Substitutions in an antibody Fv against a ROK family protein

The most distinctive residue of this site is an arginine on one of the target's helices, where the third CDR loops of both antibody chains meet. The target is a ROK family protein from Alphaproteobacteria, possibly a single domain of it.

Target sequence: MLRAAEHVFGTARSTDYVYFYVGTFIGGGIVIDGNLVVGRNGNAGALGSMPVPRPAGPDGAPAGHRQLIHSASIHLLEQEMRAAGMNPRDLWNDDGQWPELGPLLDRWLETAAFGLAHAIVSAMSVYDFECAVIDGSIPLEVRDRLVAATQAKLAEIRREGLSPIRVQPGTIGASAREIGAASLPFFAKFLLDHRVLFTERG

Starting Fv: VH: EVKLVESGGGLVKPGGSLKLSCAASGFTFNSYAMSWIRQTPEKRLEWVATIAAYTDYAYYPDSVKGRFTISKDNARNTLYLQMSSLRSGDTALYYCTRSDMSDYYLDVWGQGTTVTVSS VL: DVLMTQTPLSLPVSLGDQASISCRSSQSLLLSNGHSTLEWYLQKPGQSPKLLIYKASNRESGVPDRFSGSGSGTDFTLKISRVEAEDLGVYYCFQDLRYPLTFGSGTKLEIK

In silico complex, binder last:
């Protein structure tokens, strides 16, 4: 048995949860009764495609909607880094650390947390999960900030009639390849997509 | 009405310590990044510290890192700046500021509190 | 560090004149959406700084339309179409793209 399988869903005792993985493109899955839900066509838990609100823009551009992938994905931070003359490859160093990003990080966290909070509320409307797990190819400090911001934004949009939900950090992070998580279906997809996209773009 | 009121400035000797406070009202305090900006006697504006929204992660320029600590008390809607190992170059009018939630420009400023470091 | 260079440092004018203040950054201030992370503040005598323009060209609420901001990337301009007595003070540009956050040295607008 892989140590990842014993350790990785270290949200021990939780059997019903929604899992978000923040990579180049955000994704994740749904676990019910301890089992990954694959769906009739194998496409259950397409969390990156969840519609989330888009706040009204400057100059009076109207509010609207976008997919979570356009709110909470690392590629959005990479786009801002390129515009600012920074090197996006610095997010993918072997030591797992990020450079000083200044307010670019804060902007990205705000947008990501907003999308995640709305995605979680929507998921709770369909099924009363025990918790929402946020993980990703991101430094532990950034993950902790994202969890805290998402919890705070959830409190701002909490509705009566929904079960309470806790937002928790995941334990896999960037270690998925080291611990053989490639045998886990949805992590294999994220790892492959991340490497292919990053390698092609430089 | 969004309002920021600084206090705690004063005269202090080099090497001394001082703690500034900023009372905030009229907005959801924890949802905004907050900063200290100082204005030198030469009227230059300098960034001193920022504390992130929702968490206690903080950022400092090299000139104050290790000597100053920004913190907040969400229950009291109060921002703090603990200053230690003060130097004559820290003499300034210290402003409490709030960042815009989305775009991080400084949209609200307090009136400032004066710190004078003199022998 | 992003250096913010303002010119001129002092700008004497007569009431009713047009005034123009320049700010140049040592690095691009662009975001991917085409906006620039550049602000203009006015500090009137005896007051704290107040936001005039955010993201290079957007007037803050309550700012008269005689103030306009323009520019992108590294070169920015604040214009006042007709200077009034209440416009006197020191104008600062500011960038919020990178730490350390940095201000220009200021431009003092004064009556000749």
């Amino acid at each position: 048995m892989l140590r990842a399988a014993e350790h990785v869903f270290g949200t021990a005792r939780s059997t019903d949860y929604v899992y978000f993985y923040v990579g180049t493109f955000i994704g994740g899955g749904i676990v019910i009764d301890g089992n990954l839900v694959v769906g009739r066509n194998g496409n259950a838990g397409a969390l990156g495609s969840m519609p989330v609100p888009r706040p009204a823009g400057p100059d009076g551009a109207p509010a609207g909607h976008r997919q979570l992938i356009h709110s909470a994905s690392i590629h959005l931070l990479e786009q801002e880094m390129r515009a600012a003359g920074m090197n996006p490859r610095d997010l993918w160093n072997d030591d797992g650390q990020w450079p000083e990003l200044g307010p670019l990080l804060d902007r990205w966290l705000e947008t990501a947390a907003f999308g995640l909070a709305h995605a979680i509320v929507s998921a709770m409307s369909v099924y009363d999960f025990e918790c929402a797990v946020i993980d990703g190819s991101i430094p532990l400090e950034v993950r902790d900030r994202l969890v805290a911001a998402t919890q705070a934004k959830l409190a701002e949009i909490r509705r009566e009639g929904l079960s309470p939900i806790r937002v928790q950090p995941g334990t896999i992070g960037a270690s998925a390849r080291e611990i053989g998580a490639a045998s886990l279906p949805f992590f294999a997809k994220f790892l492959l997509d991340h490497r292919v996209l990053f390698t092609e773009r430089g | 009405e969004v309002k920021l009121v600084e206090s705690g400035g004063g005269l202090v000797k080099p090497g001394g310590s001082l703690k500034l406070s900023c009372a905030a009202s009229g907005f959801t305090f924890n949802s905004y990044a907050m900063s200290w900006i100082r204005q030198t006697p030469e009227k230059r504006l300098e960034w001193v510290a920022t504390i992130a929204a929702y968490t206690d992660y903080a950022y400092y320029p090299d000139s104050v890192k290790g000597r100053f600590t920004i913190s907040k008390d969400n229950a009291r809607n109060t921002l703090y700046l603990q200053m230690s190992s003060l130097r004559s170059g820290d003499t300034a009018l210290y402003y409490c500021t709030r960042s815009d939630m989305s775009d991080y420009y400084l949209d609200v400023w307090g009136q400032g509190t004066t710190v004078t470091v003199s022998s | 560090d992003v250096l913010m260079t303002q010119t001129p440092l002092s700008l004497p004018v007569s009431l009713g004149d047009q005034a123009s203040i320049s700010c140049r950054s040592s690095q691009s201030l662009l975001l991917s959406n085409g906006h620039s992370t550049l602000e203009w503040y006015l500090q009137k005598p005896g007051q704290s700084p107040k936001l005039l323009i955010y993201k290079a060209s957007n007037r803050e609420s309550g700012v008269p339309d005689r103030f306009s901001g323009s520019g992108s990337g590294t070169d920015f301009t604040l214009k006042i179409s007709r200077v009034e007595a209440e416009d006197l003070g020191v104008y600062y540009c500011f960038q919020d793209l990178r730490y350390p956050l940095t201000f220009g040295s200021g431009t003092k607008l004064e009556i000749k």

All structures and binding effects here come from computation, not experiment. Antibody residues are marked VH or VL and numbered sequentially along each chain; unmarked residues belong to the target. Each round is compared with the baseline, the best design up to that point.

Round 1. VL L31H changes a CDR-L1 leucine that grazes Glu80, Ala83, Leu104 and Arg107. In silico, affinity falls far below the baseline. The variant has no reliable pose, so its contacts can't be read. Possibly a flat, polar ring suits this partly hydrophobic spot less well than leucine.

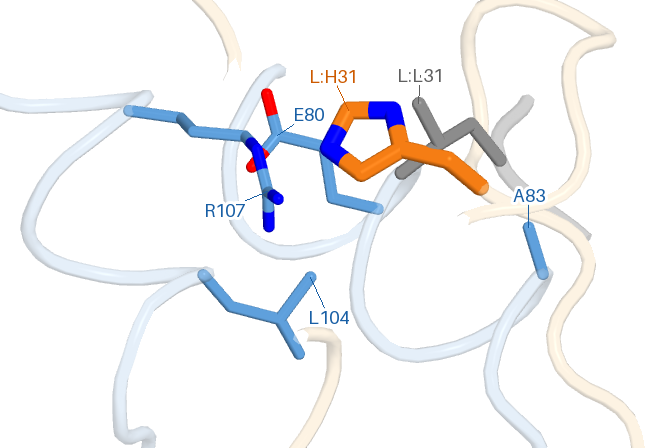
VL L31H near Glu80, Ala83, Leu104 and Arg107, with the old side chain gray, the new one orange and target residues blue. The close-ups each come from a single predicted structure, whose polar contacts are dashed; the text follows the consensus of the predictions, so the two can differ.

Round 2. VH M101S shortens a CDR-H3 methionine that only brushes Glu110. Predicted affinity is higher, and this becomes the baseline. Serine touches Glu110 just as lightly, so the contacts don't explain the gain, though a small polar group may sit more comfortably beside a carboxylate.

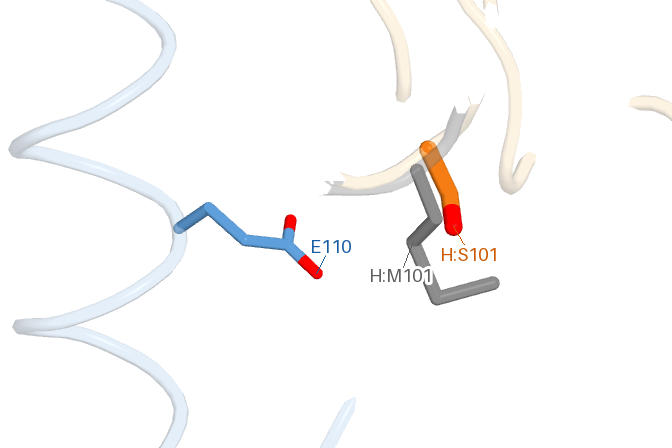
VH M101S beside Glu110.

Round 3. VL L31I swaps the leucine near Glu80, Ala83, Leu104 and Arg107 for its isomer. The modelled interface binds far worse. Isoleucine still skims Glu80 and Ala83 but no longer reaches Leu104 or Arg107. It is similarly hydrophobic but branches closer to the backbone, which suggests that shape matters here.

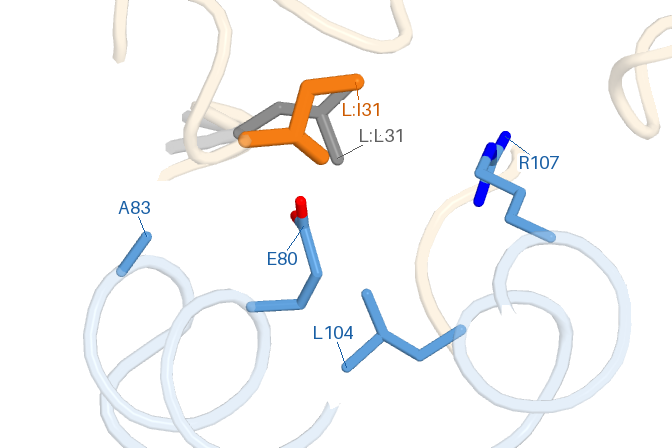
VL L31I with Glu80, Ala83, Leu104 and Arg107.

Round 4. VH A53P/Y104M pairs a CDR-H2 alanine that has no steady target contact with a CDR-H3 tyrosine that lies against Asp106 and Arg107 and hydrogen-bonds to the Asp106 backbone. Binding is predicted to be poorer. VH Pro53 stays off the target, while VH Met104 rests on Pro103 and Asp106. VH Asp103 trades its backbone hydrogen bond to Arg107 for a salt bridge. Proline could be straining its loop, but this round alone can't separate the two substitutions.

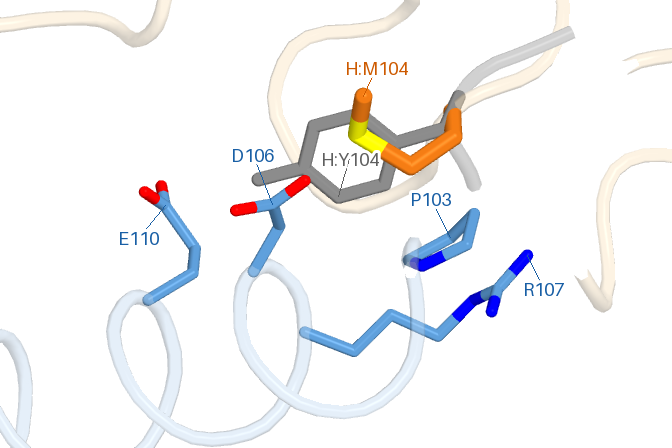
VH Y104M with Pro103, Asp106, Arg107 and Glu110.

Round 5. VL L31Q/S32R replaces the leucine that grazes Glu80, Ala83, Leu104 and Arg107, plus the adjacent serine that hydrogen-bonds to Glu80. The Fv's hold is expected to loosen greatly. VL Arg32 forms a salt bridge with Glu80 and lies along Gln79, but VL Gln31 misses Leu104, and VH Tyr104 loses its bond to the Asp106 backbone. Given rounds 1 and 3, I suspect the missing leucine, although the arginine is untested alone.

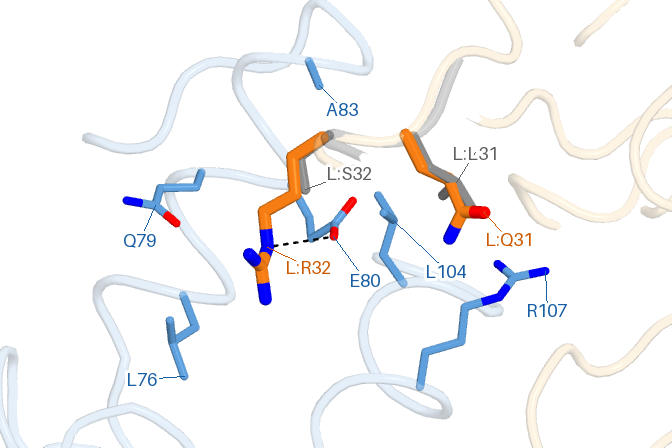
VL L31Q/S32R with Gln79, Glu80, Ala83, Leu104 and Arg107.

Round 6. VH Y54R/VL T37I alters a CDR-H2 tyrosine lying across Ala148, Ala149 and Ala152 and a CDR-L1 threonine at the edge of Arg107. Computed binding is much weaker than the baseline's. No dependable pose emerges, and either substitution could be responsible. Chemically, a flexible, charged arginine seems a poor substitute for a ring on an alanine patch, especially near Lys153.

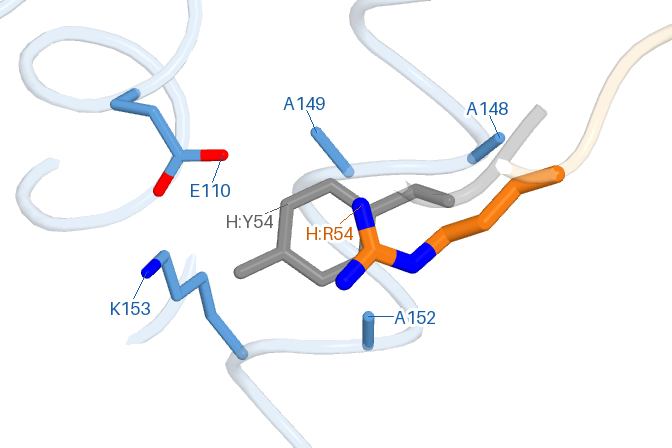
VH Y54R with Ala148, Ala149, Ala152 and Lys153.

Round 7. VH S102P changes a CDR-H3 serine in slight contact with Arg107. In silico, affinity is about level with the baseline, which stays. Proline lightly touches Arg107 and Glu110, while VH Ser31 gains a hydrogen bond to Glu156 and VH Ser101 one to Glu110. The loop apparently accepts the stiffer backbone, but the added bonds bring no clear benefit.

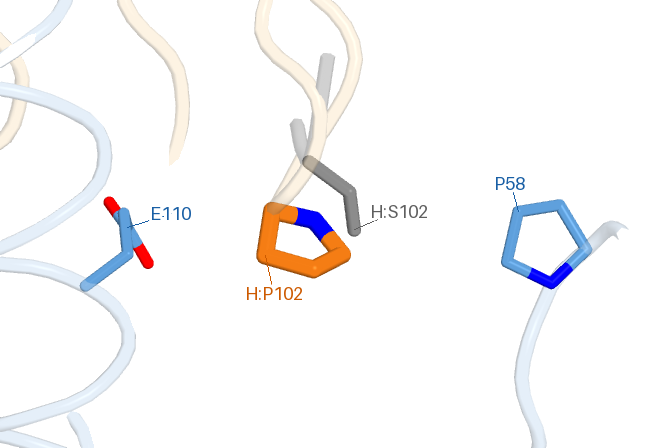
VH S102P with Pro58 and Glu110.

Round 8. VH Y54H/S102F changes the tyrosine on Ala148, Ala149 and Ala152 along with the serine bordering Arg107. Predicted affinity is far lower. The smaller histidine keeps Ala149 and Ala152 but gives up Ala148, and phenylalanine settles against Glu110. Both VH Asp103's backbone bond to Arg107 and VH Tyr104's packing there disappear. Reduced cover of the alanines, crowding in CDR-H3, or both could be the cause.

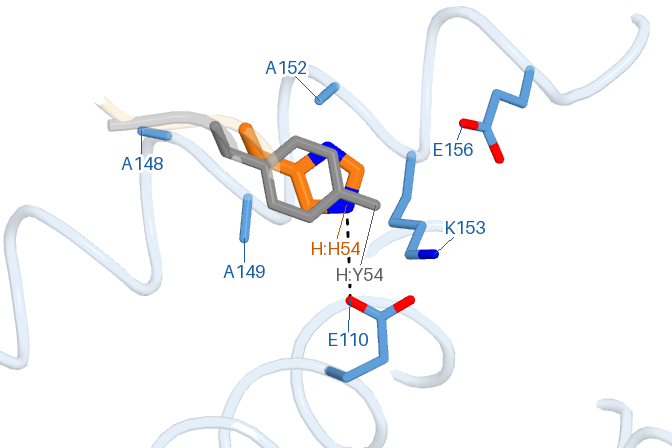
VH Y54H with Ala148, Ala149, Ala152 and Lys153.

Round 9. VH Y57R/VL T37V replaces a CDR-H2 tyrosine resting on Glu141 and Arg145 and the threonine that skims Arg107. The modelled interface binds much worse. VH Arg57 loses that packing and puts a positive charge near Arg145. Valine presses on Arg107, while VL Asp96 loses its backbone bond to that residue. Charge repulsion is a plausible cause, though the valine may contribute.

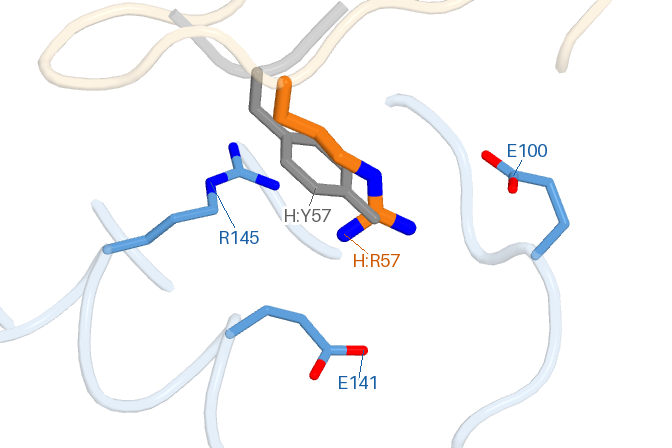
VH Y57R with Glu100, Glu141 and Arg145.

Round 10. VH S102T/VL L101G changes the serine next to Arg107 and a CDR-L3 leucine that sits against Pro103. Binding is predicted to be far poorer. The pose is too uncertain to give contacts. Glycine removes a hydrophobic partner for Pro103 and makes the backbone more flexible, so it is the likelier cause, but neither substitution is tried separately.

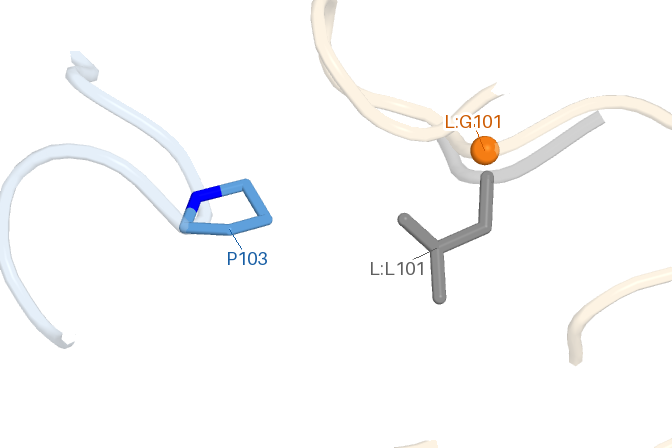
VL L101G near Pro103, with the variant laid onto the earlier design's pose.

Round 11. VH A52S adds a hydroxyl to a CDR-H2 alanine that just reaches Arg145. The Fv's grip is expected to stay about the same, and the baseline stands. Serine makes the same faint contact. In CDR-H3, VH Ser101 and VH Ser102 engage Glu110, while VH Tyr104 loses its Arg107 packing and its bond to the Asp106 backbone. These shifts may roughly cancel.

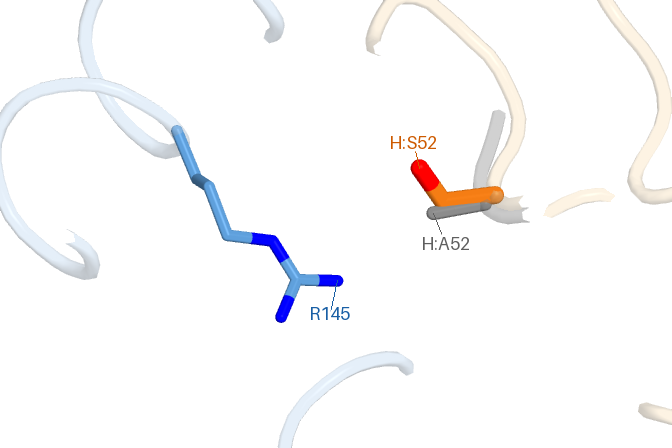
VH A52S beside Arg145.

Round 12. VL D96E lengthens a CDR-L3 aspartate that holds Arg107 through a salt bridge and a backbone hydrogen bond. Computed binding is about equal to the baseline's, so it isn't carried forward. Glutamate keeps both interactions, and there is apparently room for the extra methylene.

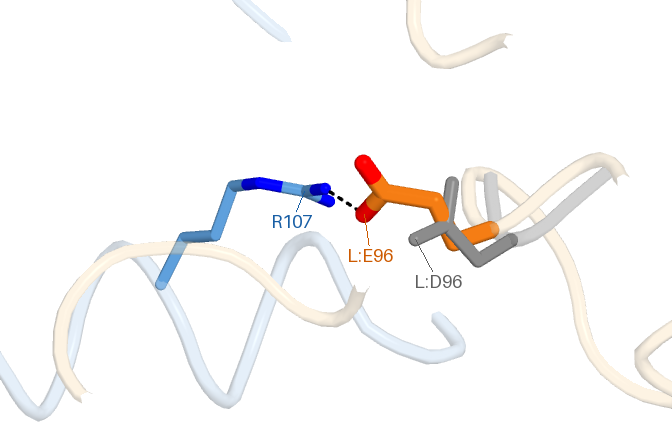
VL D96E with Arg107.

Round 13. VL L30N/D96F changes a CDR-L1 leucine that grazes Ala83 and Ala84, plus the aspartate paired with Arg107. In silico, affinity is on par with the baseline, which again stays. Asparagine brushes only Ala83. Phenylalanine gives up the salt bridge but keeps the backbone bond and leans on Pro103. That packing, or new contacts elsewhere such as VL Tyr54 on Pro58, may offset the lost charge pair.

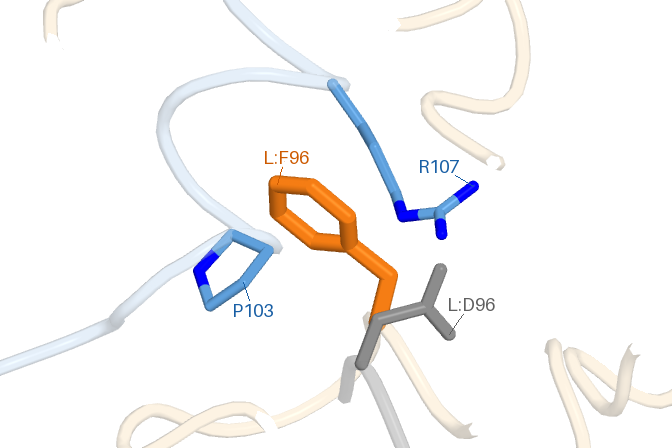
VL D96F with Pro103 and Arg107.

Round 14. VL L97F enlarges a CDR-L3 leucine seated against Leu104. Predicted affinity drops sharply. The ring rests on Ala84 and leaves Leu104, and VH Asp103 loses its backbone bond to Arg107. The rigid aromatic group probably can't fit where leucine does, so staying hydrophobic is not enough.

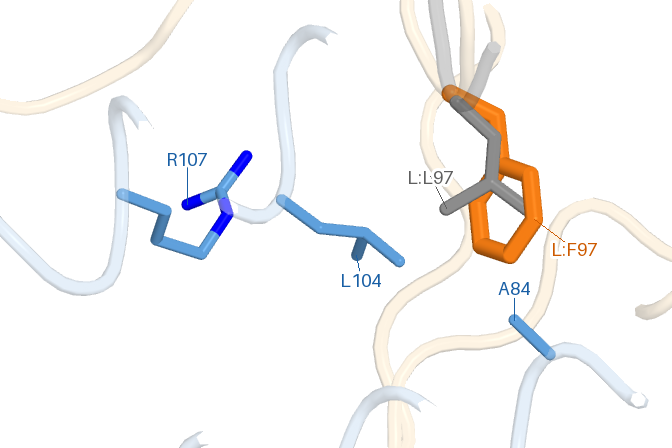
VL L97F with Ala84, Leu104 and Arg107.

Round 15. VH Y54E puts an acid in place of the tyrosine covering Ala148, Ala149 and Ala152. The modelled interface binds worse. Glutamate keeps only the Ala152 packing and brings its negative charge close to Glu110 and Glu156. Repulsion may add to the cost, but the likely thread through all the variants here is the loss of a broad ring over the alanines.

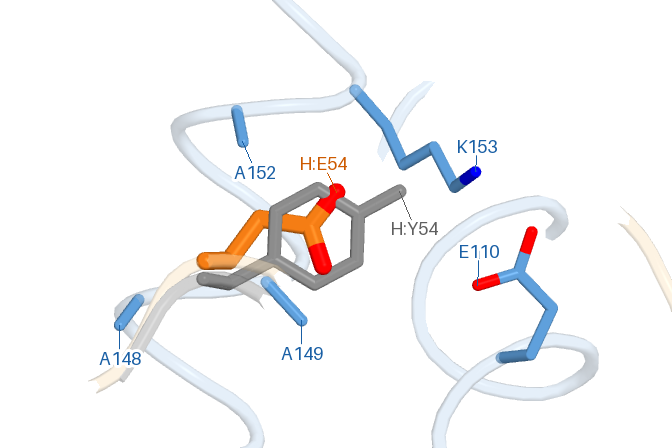
VH Y54E with Glu110, Ala148, Ala149, Ala152 and Lys153.

Round 16. VH Y104M, on its own, replaces the tyrosine that lies against Asp106 and Arg107 and bonds to the Asp106 backbone. Binding is predicted to be better, and this becomes the baseline. Methionine spans Pro103, Asp106 and Arg107. Its flexible chain seems to fit well enough to outweigh losing both the tyrosine's hydrogen bond and VH Asp103's backbone bond to Arg107. This points to VH A53P as the liability in round 4.

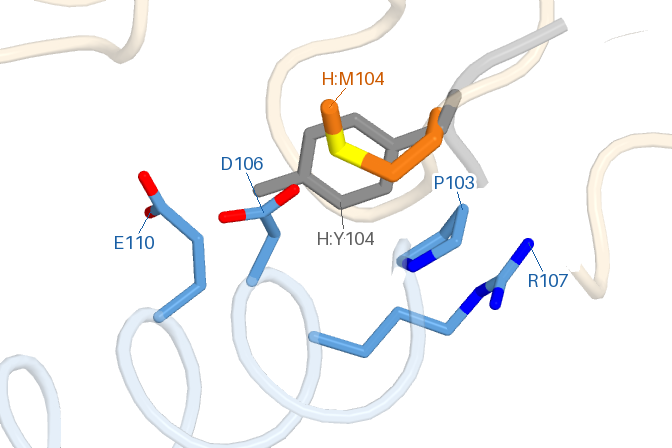
VH Y104M with Pro103, Asp106, Arg107 and Glu110.

Round 17. VH A52S/D100H combines the alanine at the edge of Arg145 with a CDR-H3 aspartate that has no steady target contact. The Fv's hold is expected to tighten, and both substitutions are kept. Serine now packs against Arg145, while histidine stays off the target. VH Tyr57 shifts its hydrogen bond from Glu141 to Asp144, VH Tyr59 picks up Glu141, and VL Tyr99 loses its bond to Asp106. VH A52S alone was neutral on an earlier baseline, so the histidine may help indirectly, but it is never tested by itself.

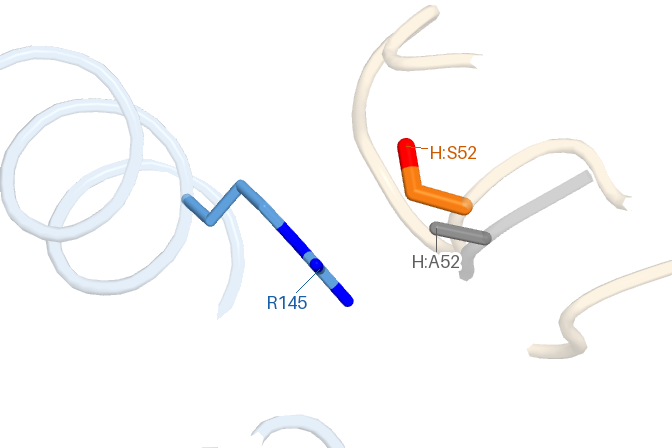
VH A52S beside Arg145.

The best design overall carries VH A52S/D100H/M101S/Y104M with VL unchanged. It is predicted to bind far better than the starting Fv, with a confidently modelled interface.

Final Fv: VH: EVKLVESGGGLVKPGGSLKLSCAASGFTFNSYAMSWIRQTPEKRLEWVATISAYTDYAYYPDSVKGRFTISKDNARNTLYLQMSSLRSGDTALYYCTRSHSSDMYLDVWGQGTTVTVSS VL: DVLMTQTPLSLPVSLGDQASISCRSSQSLLLSNGHSTLEWYLQKPGQSPKLLIYKASNRESGVPDRFSGSGSGTDFTLKISRVEAEDLGVYYCFQDLRYPLTFGSGTKLEIK

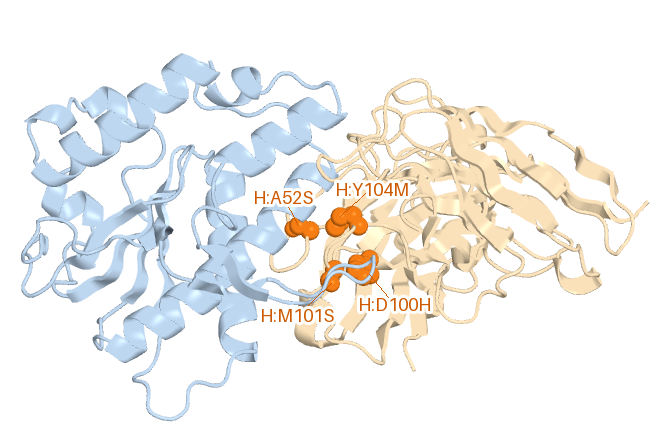
The whole final complex, with the target pale blue, the Fv pale orange and side chains that differ from the start as orange spheres.

So what does this target want? Around Pro103, Asp106 and Arg107, the predictions favor flexible hydrophobic packing from VH Met104, with VL Tyr99 and VL Leu101 also on Pro103. VL Asp96 bonds to Arg107, although glutamate also serves, as does phenylalanine alongside VL L30N. Near Glu110, serine is preferred to methionine at VH position 101.

On the CDR-H2 side, the predictions favor VH Tyr54 over the alanine patch and VH Tyr57 and VH Tyr59 around Glu141, Asp144 and Arg145, with the small VH Ser52 and VH Thr55 against that arginine. In VL, they favor leucine specifically at positions 31 and 97 near Leu104, even though VL Leu31 makes only light contact, and they retain VL Ser32 bonded to Glu80 and VL Arg98 at Ala84 and Met86.

The things to avoid, by the same predictions, are reshaping those two leucines and putting charge on the alanine patch. Paired substitutions also argue, less firmly, against a positive charge beside Arg145, proline at VH position 53 and glycine at VL position 101.